# An antibody Fv against a MIP18 family-like protein

The surface covered by this Fv, on a MIP18 family-like domain-containing protein from Thermoprotei, was part loop and part helix. It took in a loop bearing an exposed glutamate, another with a proline and a phenylalanine side by side, and an aromatic-rich helical stretch running to the C-terminus.

Target sequence: MDGKEKEELKKKIIAVLETIADPEIGIDVYNLGMIYGIDIIDEKHVKIKMTLTTPFCPLANMLPMMVVDELKRKLGIEADIEIVMEPPWTPLMMTEKGRRIFKERYGYDIVEEYKKAQQG

Starting Fv: VH: EVQLVESGAEVKKPGSSVKVSCKASGDSFKISAISWVRQAPGQGLEWMGGIIVFQGLTNYAQKFQGRVTITADESTSTAYMELSSLRSEDTAVYYCARLPPLFLVPKNRSNVKEVWGQGTTVTVSS VL: QSALTQPASVSGSLGQSVTISCTGSSSIIIDGSYVSWYQQHPGKAPNLMIYDTDRPSGVSNRFSGSKSGNTASLTISGLQAEDEADYYCSSQESATTQVFGGGTKLTVL

Predicted complex (target, then binder):
Amino acid sequence: MDGKEKEELKKKIIAVLETIADPEIGIDVYNLGMIYGIDIIDEKHVKIKMTLTTPFCPLANMLPMMVVDELKRKLGIEADIEIVMEPPWTPLMMTEKGRRIFKERYGYDIVEEYKKAQQG
Amino acid sequence: EVQLVESGAEVKKPGSSVKVSCKASGDSFKISAISWVRQAPGQGLEWMGGIIVFQGLTNYAQKFQGRVTITADESTSTAYMELSSLRSEDTAVYYCARLPPLFLVPKNRSNVKEVWGQGTTVTVSS
Amino acid sequence: QSALTQPASVSGSLGQSVTISCTGSSSIIIDGSYVSWYQQHPGKAPNLMIYDTDRPSGVSNRFSGSKSGNTASLTISGLQAEDEADYYCSSQESATTQVFGGGTKLTVL
């Protein structure tokens, strides 16, 4: 695959990721900033580095399985998910789009609330 | 400062329902998790359920599933816990607590804040 | 009954140290959970003393928490009369889900 073909496939992968919501926050895994990397091996194989919003979460297996299933179903892609806990996720990792969607839907700026909590 | 003020004491008959309110002062109610915990006389703390306010996501302890309903009204910054089909063993003090959701816990954990209401005594007697 | 097991009571003399244990079950693994400690005086709401192993601002440095294996521990050094209270461990497994231990009554002699 050339670089242009990889970039187009990456856009399709991101579009699928944007359909998979974190069950507690209700925003998609891509715009939450939970995807630490997308490595396209070939047109049918990708490796995805993904984190979770909470450490020690009993739901740790559900989100990766949903990502694998949706990429297979929508794009015919076999995804290998690597769960990474470093760096730990915070709301500061959200994309501007995710931050805006949260504010429009729920009426608060989650990033500002997190910053307030840091100050104590 | 944030405070949680609960509704006043209640005396109820078996088979009836009780609805305890928990009004938050200060900001950040919508992004809070509100937990309900009860304590029967001379007994320990017992978690009943909780709600992530902005999401409307509730979880209930198995023991109370089907009898407890937890809700929140963002416009009044008030959470509610309703317990139905009351029995004498439901006599307890009912606490609400505001917890940060795990995704909002400060990196510097010395800054963690948790607020409890004063408790609502519910007495179930015939 | 509780998935978190605490001793029913512990005692210590003024100025001494005491440790209260909280042991998980097969369904609650202490190393994999956020475990908190609460102090409760008679007639009052619980007060958070330790979040996991960290001491919130405003809590006396005489209180410390630790975890090892499937046991969390609350240690109170330099015991004072006002430390006489009930102490609970709690595991937070999601944004809303908590489990409490059965509680420990601390008597200061």

Residues are numbered sequentially along each chain, without an antibody scheme, and those not labelled heavy or light belong to the target. Every structure and every shift in binding came from computation, and none was checked by experiment.

In the starting model, CDR-H1 lay against Y108, E113 and K116, while CDR-H2 spanned E24, F102 and Y106. CDR-H3 reached from I25, T54 and W89 to the C-terminus, and the light chain met E24, P55 and F56. Each step was compared with the reference, meaning the best design up to that point.

## The light-chain rim and the C-terminal helix

The first step changed light I to N at position 28, a CDR-L1 site with no stable contact with the target. Predicted binding was essentially unchanged, and the starting design stayed the reference. The asparagine found no partner either, which probably explained the indifference. Elsewhere, heavy Q55 gained a hydrogen bond to the P23 backbone, and light A95 lost its backbone bond to E24.

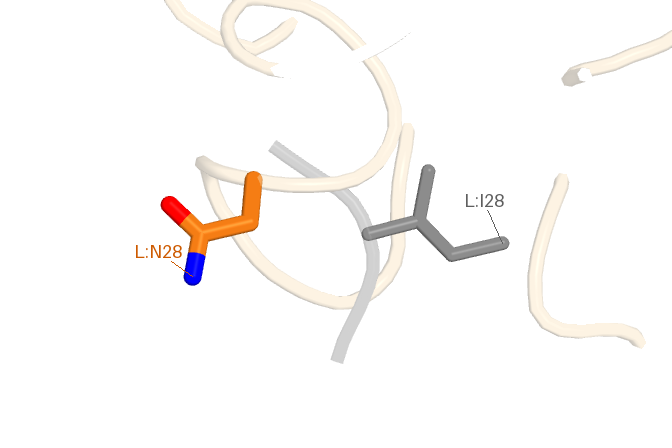
Light I to N at position 28, with no target residue near enough to draw; close-ups show old side chains in gray, new ones in orange and target residues in blue. Only one of the repeated predictions is pictured each time, with dashes for its possible hydrogen bonds; the text counts only contacts that most of the models share.

Step 2 changed heavy V to F at position 105 in CDR-H3, where the valine grazed Y114 and Q118. The result was a large predicted loss. The Fv could no longer be placed reliably, so there were no new contacts to read, but a phenyl ring may have been too bulky beside the helix.

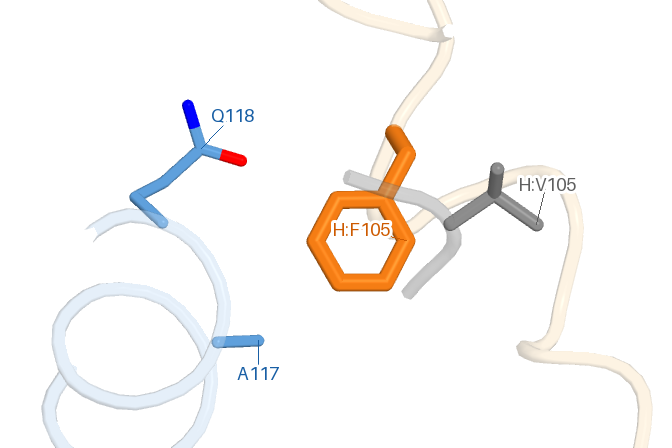
Heavy V to F at position 105, with A117 and Q118.

## The heavy-chain loops from E24 to the C-terminus

Step 3 combined heavy F to W at position 54 with heavy Q to I at position 55. The phenylalanine had rested against F102 and Y106, and the glutamine had hydrogen-bonded to Y106. Together they gave a large predicted loss, with no dependable model of the complex. The indole might have crowded the aromatic patch, and isoleucine could not supply the hydrogen bond, but their effects were inseparable.

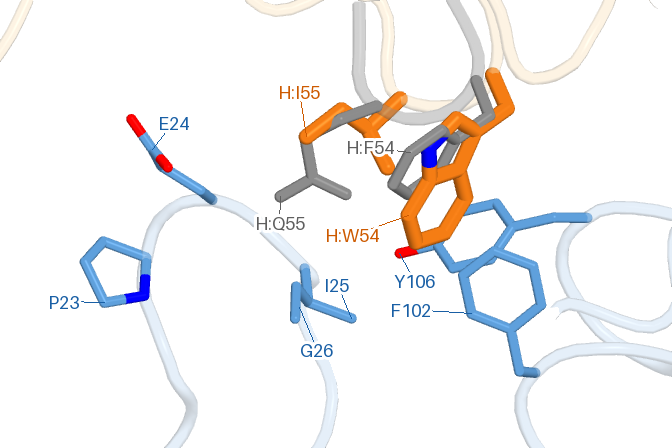
Heavy F to W at position 54 and Q to I at position 55, with E24, I25, F102 and Y106.

In step 4, heavy D to R at position 27 replaced the salt-bridge partner of K116, and heavy Q to L at position 55 replaced the amide bonded to Y106. A large predicted loss followed, and the binding geometry became uncertain. Repulsion between arginine and K116 was one plausible cause, and removal of the amide another.

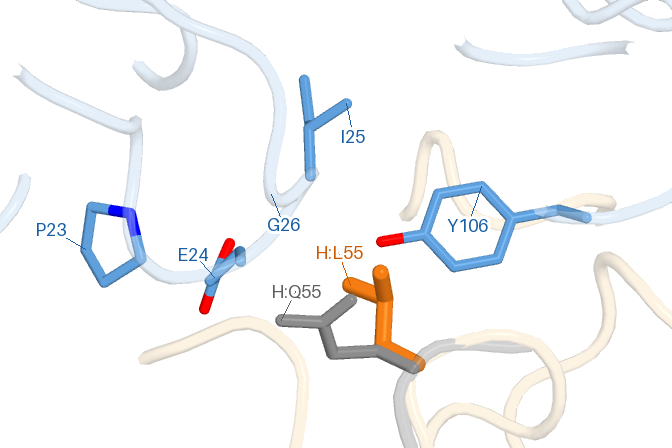
Heavy Q to L at position 55, with P23 through G26 and Y106.

Step 5 changed heavy K to R at position 30, where the lysine lay against Y108. Although the charge was conserved, the predicted loss was large. No trustworthy arrangement emerged, so a poor fit of the broad guanidinium group beside Y108 remained a guess.

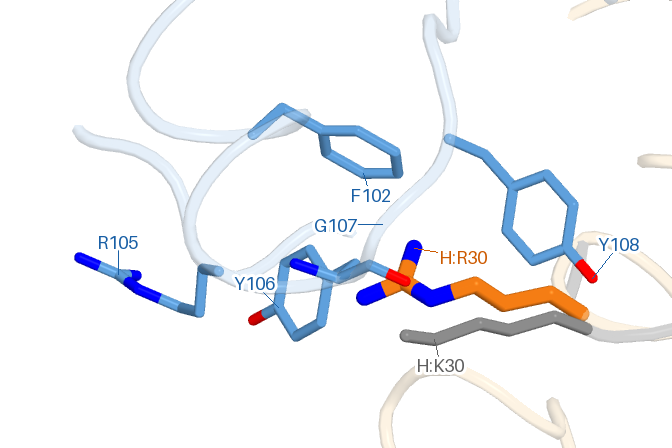
Heavy K to R at position 30, with F102 and R105 through Y108.

Step 6 made the same exchange in CDR-H3, heavy K to R at position 113. This lysine touched the terminal G120 and hydrogen-bonded to its backbone. The prediction hardly moved, and the substitution was not kept. Arginine only skimmed G120, heavy N111 picked up contact with Q119, and the salt bridge from heavy D27 to K116 disappeared. The end of the target chain was perhaps a forgiving place for a substitution.

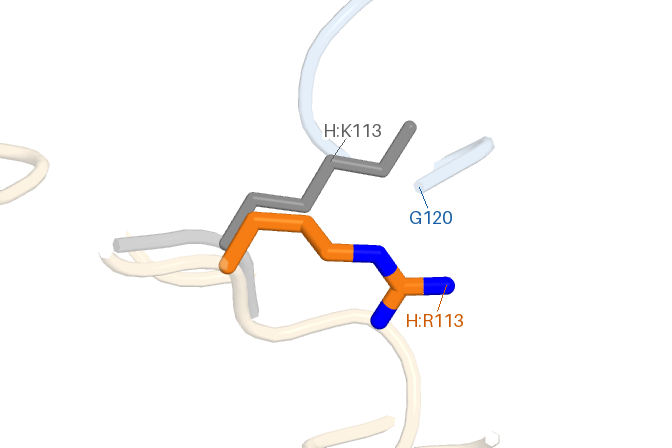
Heavy K to R at position 113, with G120.

Step 7 paired heavy K to I at position 30 with light S to L at position 33. The lysine had leaned on Y108, while the serine just reached F56. This pair produced a large predicted loss and no reliable complex. Given step 5, suspicion fell on removing the lysine, though this step alone could not assign the blame.

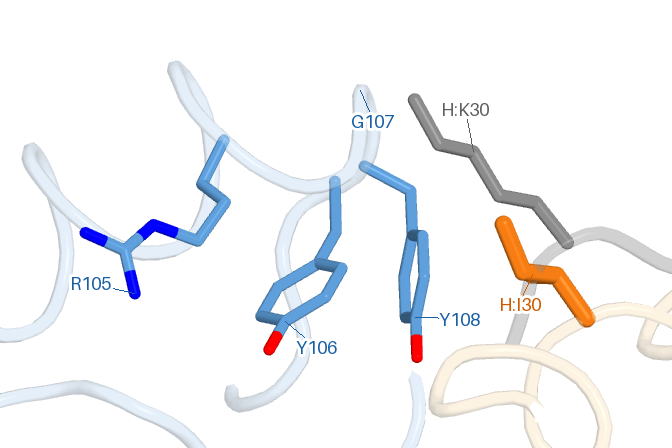
Heavy K to I at position 30, with R105 through Y108.

Step 8 brought heavy I to M at position 52 and heavy K to R at position 107. The isoleucine had sat against E24, and the lysine had bonded to Q118 through its backbone. The predicted loss was again large, leaving the starting design as the reference. Without a credible placement, contacts offered no explanation, and either substitution could have been responsible.

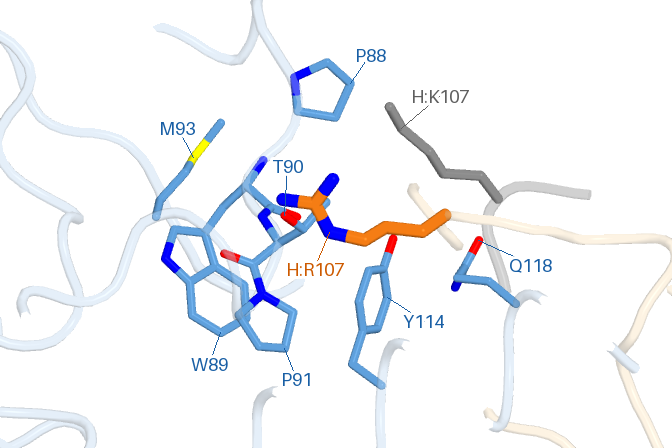
Heavy K to R at position 107, with W89, P91, Y114 and Q118 among its neighbors.

## Around F56 and E24

Step 9 changed light E to F at position 93 in CDR-L3, where the glutamate had made only glancing contact with P58. This gave a predicted gain and became the reference. The new ring merely brushed F56, but heavy L102 and light Q92 both now packed against that residue. The benefit was probably partly indirect, with removal of a charge letting neighboring side chains settle around a hydrophobic patch.

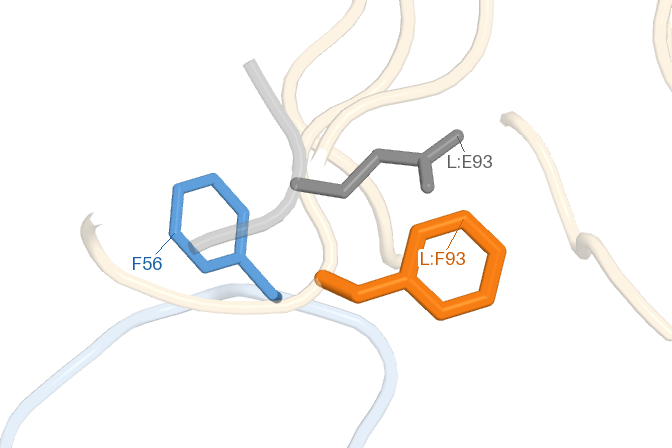
Light E to F at position 93, with F56.

On that background, step 10 changed heavy I to L at position 52, whose side chain lay against E24. Another predicted gain resulted, and the leucine was carried forward. It touched E24 just as isoleucine had, so the contacts did not explain the difference. Moving the branch point away from the backbone may have eased the fit.

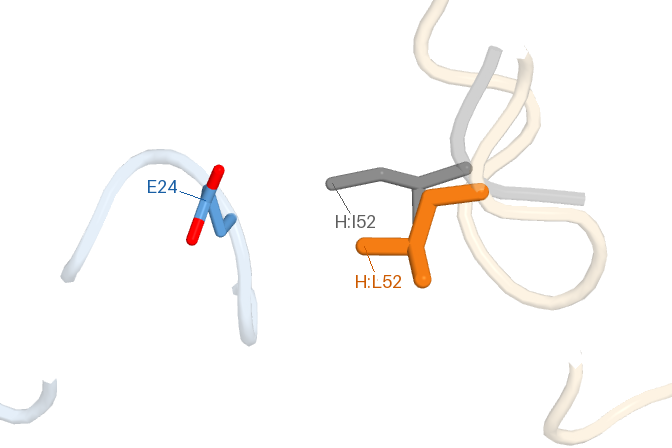
Heavy I to L at position 52, with E24.

Step 11 made light S to L at position 33 on its own, replacing the serine at the edge of F56. Predicted binding stayed level, and the reference kept its serine. The leucine reached C57 without evident benefit. Its tolerance here pointed further toward heavy position 30 as the trouble in step 7, although the background had since changed.

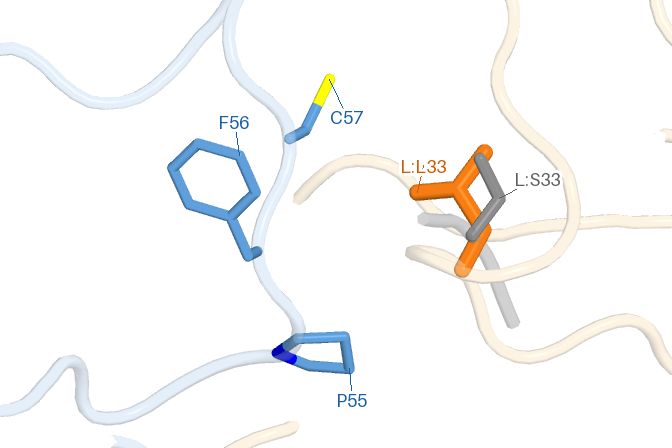
Light S to L at position 33, with P55, F56 and C57.

Step 12 joined light Y to T at position 34 with light S to T at position 94. The tyrosine had covered P55, and the serine had lightly touched E24 and F56. The pair was set aside after a predicted loss. Light T34 scarcely reached P55 and F56, and light T94 kept only a faint contact with E24. Farther off, heavy P106 and heavy N111 both let go of Q118. Losing an aromatic ring against proline was a likely cost, though it was not tested alone.

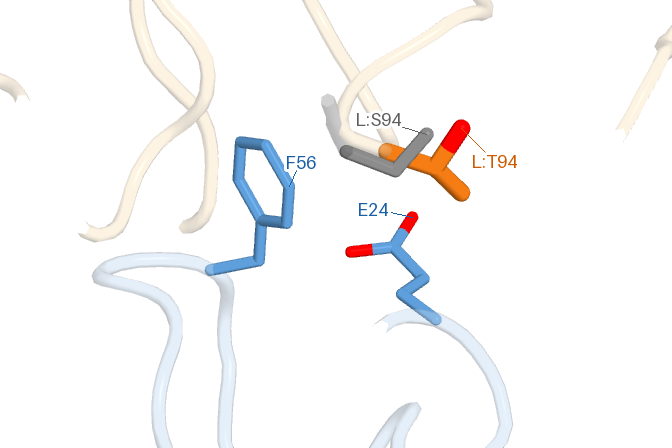
Light S to T at position 94, with E24 and F56.

## The Y108 patch and the partners of E24

Step 13 combined heavy I to V at position 31 with light A to S at position 95. The isoleucine had contacted Y108 and E113, and the alanine backbone had hydrogen-bonded to E24. With a predicted gain, both entered the reference. Valine retained the same partners, serine added a side-chain hydrogen bond to E24 while keeping the backbone one, and heavy Q55 gained packing against Y106. The hydroxyl meeting a carboxylate was an attractive explanation, but the valine could have contributed too.

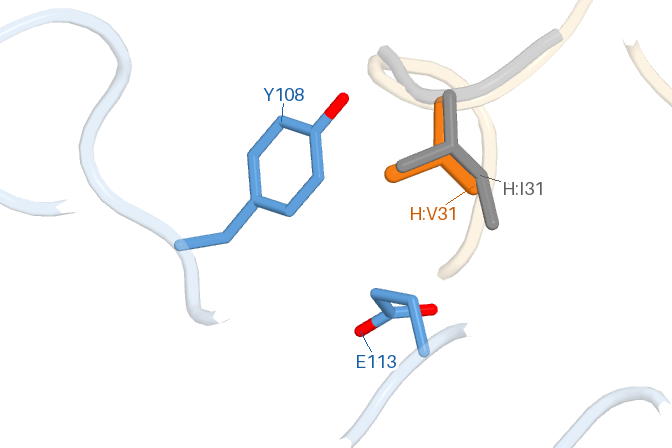
Heavy I to V at position 31, with Y108 and E113.

Step 14 changed heavy Q to M at position 55 and heavy L to S at position 102. By then the glutamine lay against E24 and Y106, hydrogen-bonding to the backbone of the former and the side chain of the latter, while the leucine covered T54 and F56. The variant showed a predicted loss and was dropped. Methionine touched G26 and Y106 but made neither hydrogen bond. Serine kept the leucine's partners and bonded to E24, and light Q92 regained a contact with F56 that had lapsed. These additions apparently did not offset the missing amide, the smaller hydrophobic surface, or both.

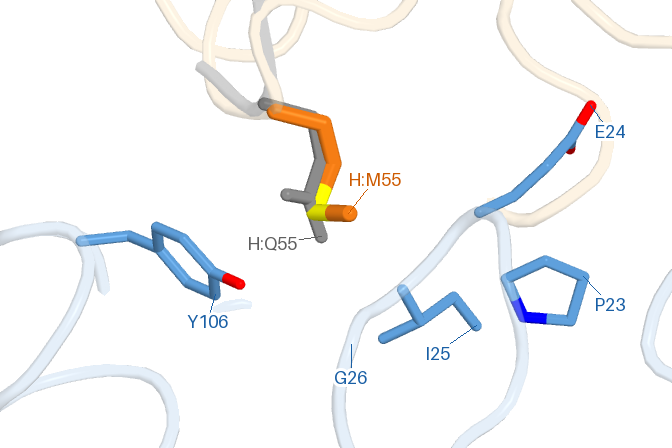
Heavy Q to M at position 55, with P23 through G26 and Y106.

Step 15 changed light S to R at position 95, where serine held E24 through both backbone and hydroxyl. It brought a large predicted loss, and the reference stood. Yet arginine kept the backbone bond, packed against E24, formed a salt bridge with it, and hydrogen-bonded to the backbone and side chain of T53. The contacts did not account for the outcome. Confining and desolvating a long charged side chain may have cost more than they returned.

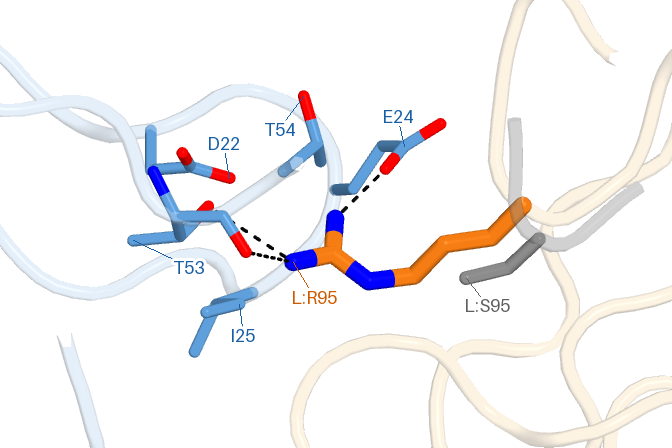
Light S to R at position 95, with D22, E24, I25, T53 and T54.

## The interface as a whole

The best design was that of step 13, a large predicted gain over the start. It carried light E to F at position 93, light A to S at position 95, heavy I to V at position 31 and heavy I to L at position 52, and its interface was modelled with confidence.

Final Fv: VH: EVQLVESGAEVKKPGSSVKVSCKASGDSFKVSAISWVRQAPGQGLEWMGGILVFQGLTNYAQKFQGRVTITADESTSTAYMELSSLRSEDTAVYYCARLPPLFLVPKNRSNVKEVWGQGTTVTVSS VL: QSALTQPASVSGSLGQSVTISCTGSSSIIIDGSYVSWYQQHPGKAPNLMIYDTDRPSGVSNRFSGSKSGNTASLTISGLQAEDEADYYCSSQFSSTTQVFGGGTKLTVL

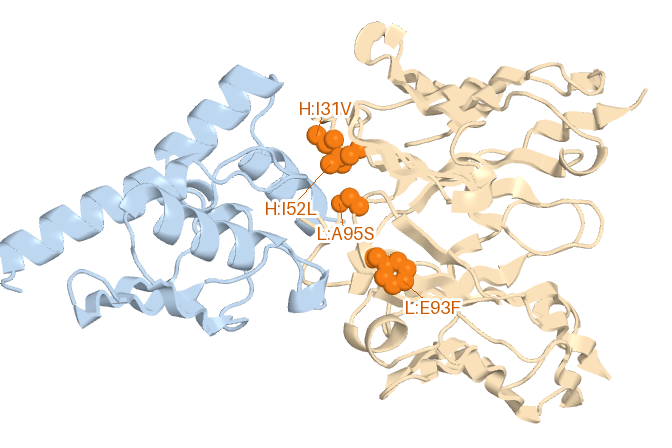
The whole final complex, with the target in pale blue, the Fv in pale orange and side chains that differ from the start as orange spheres.

The predictions favored surrounding E24 with aliphatic packing and neutral hydrogen bonds: leucine at heavy 52, glutamine at heavy 55 and a small residue such as serine at light 95. Around P55 and F56 they favored phenylalanine over glutamate at light 93 and, on evidence from paired substitutions, keeping light Y34 and heavy L102. Beside Y108, the preferred design had lysine at heavy 30 and a compact aliphatic residue at heavy 31.

The rest of the modelled interface rested largely on heavy F54 among F102, Y106 and Y108, heavy D27 opposite K116, and CDR-H3 hydrogen bonds to Q118 and G120. Heavy F103 against I25, W89 and I110, and heavy L104 against Y114, supplied hydrophobic contacts that were never varied.

The predictions argued against phenylalanine at heavy 105 and arginine at heavy 30 or light 95. Less directly, they disfavored hydrophobic replacements at heavy 55, tryptophan at heavy 54 and charge reversal at heavy 27, each seen only alongside another substitution. Overall, they favored modest side chains around E24 and nonpolar cover near F56, and extra contacts alone did not ensure a predicted gain.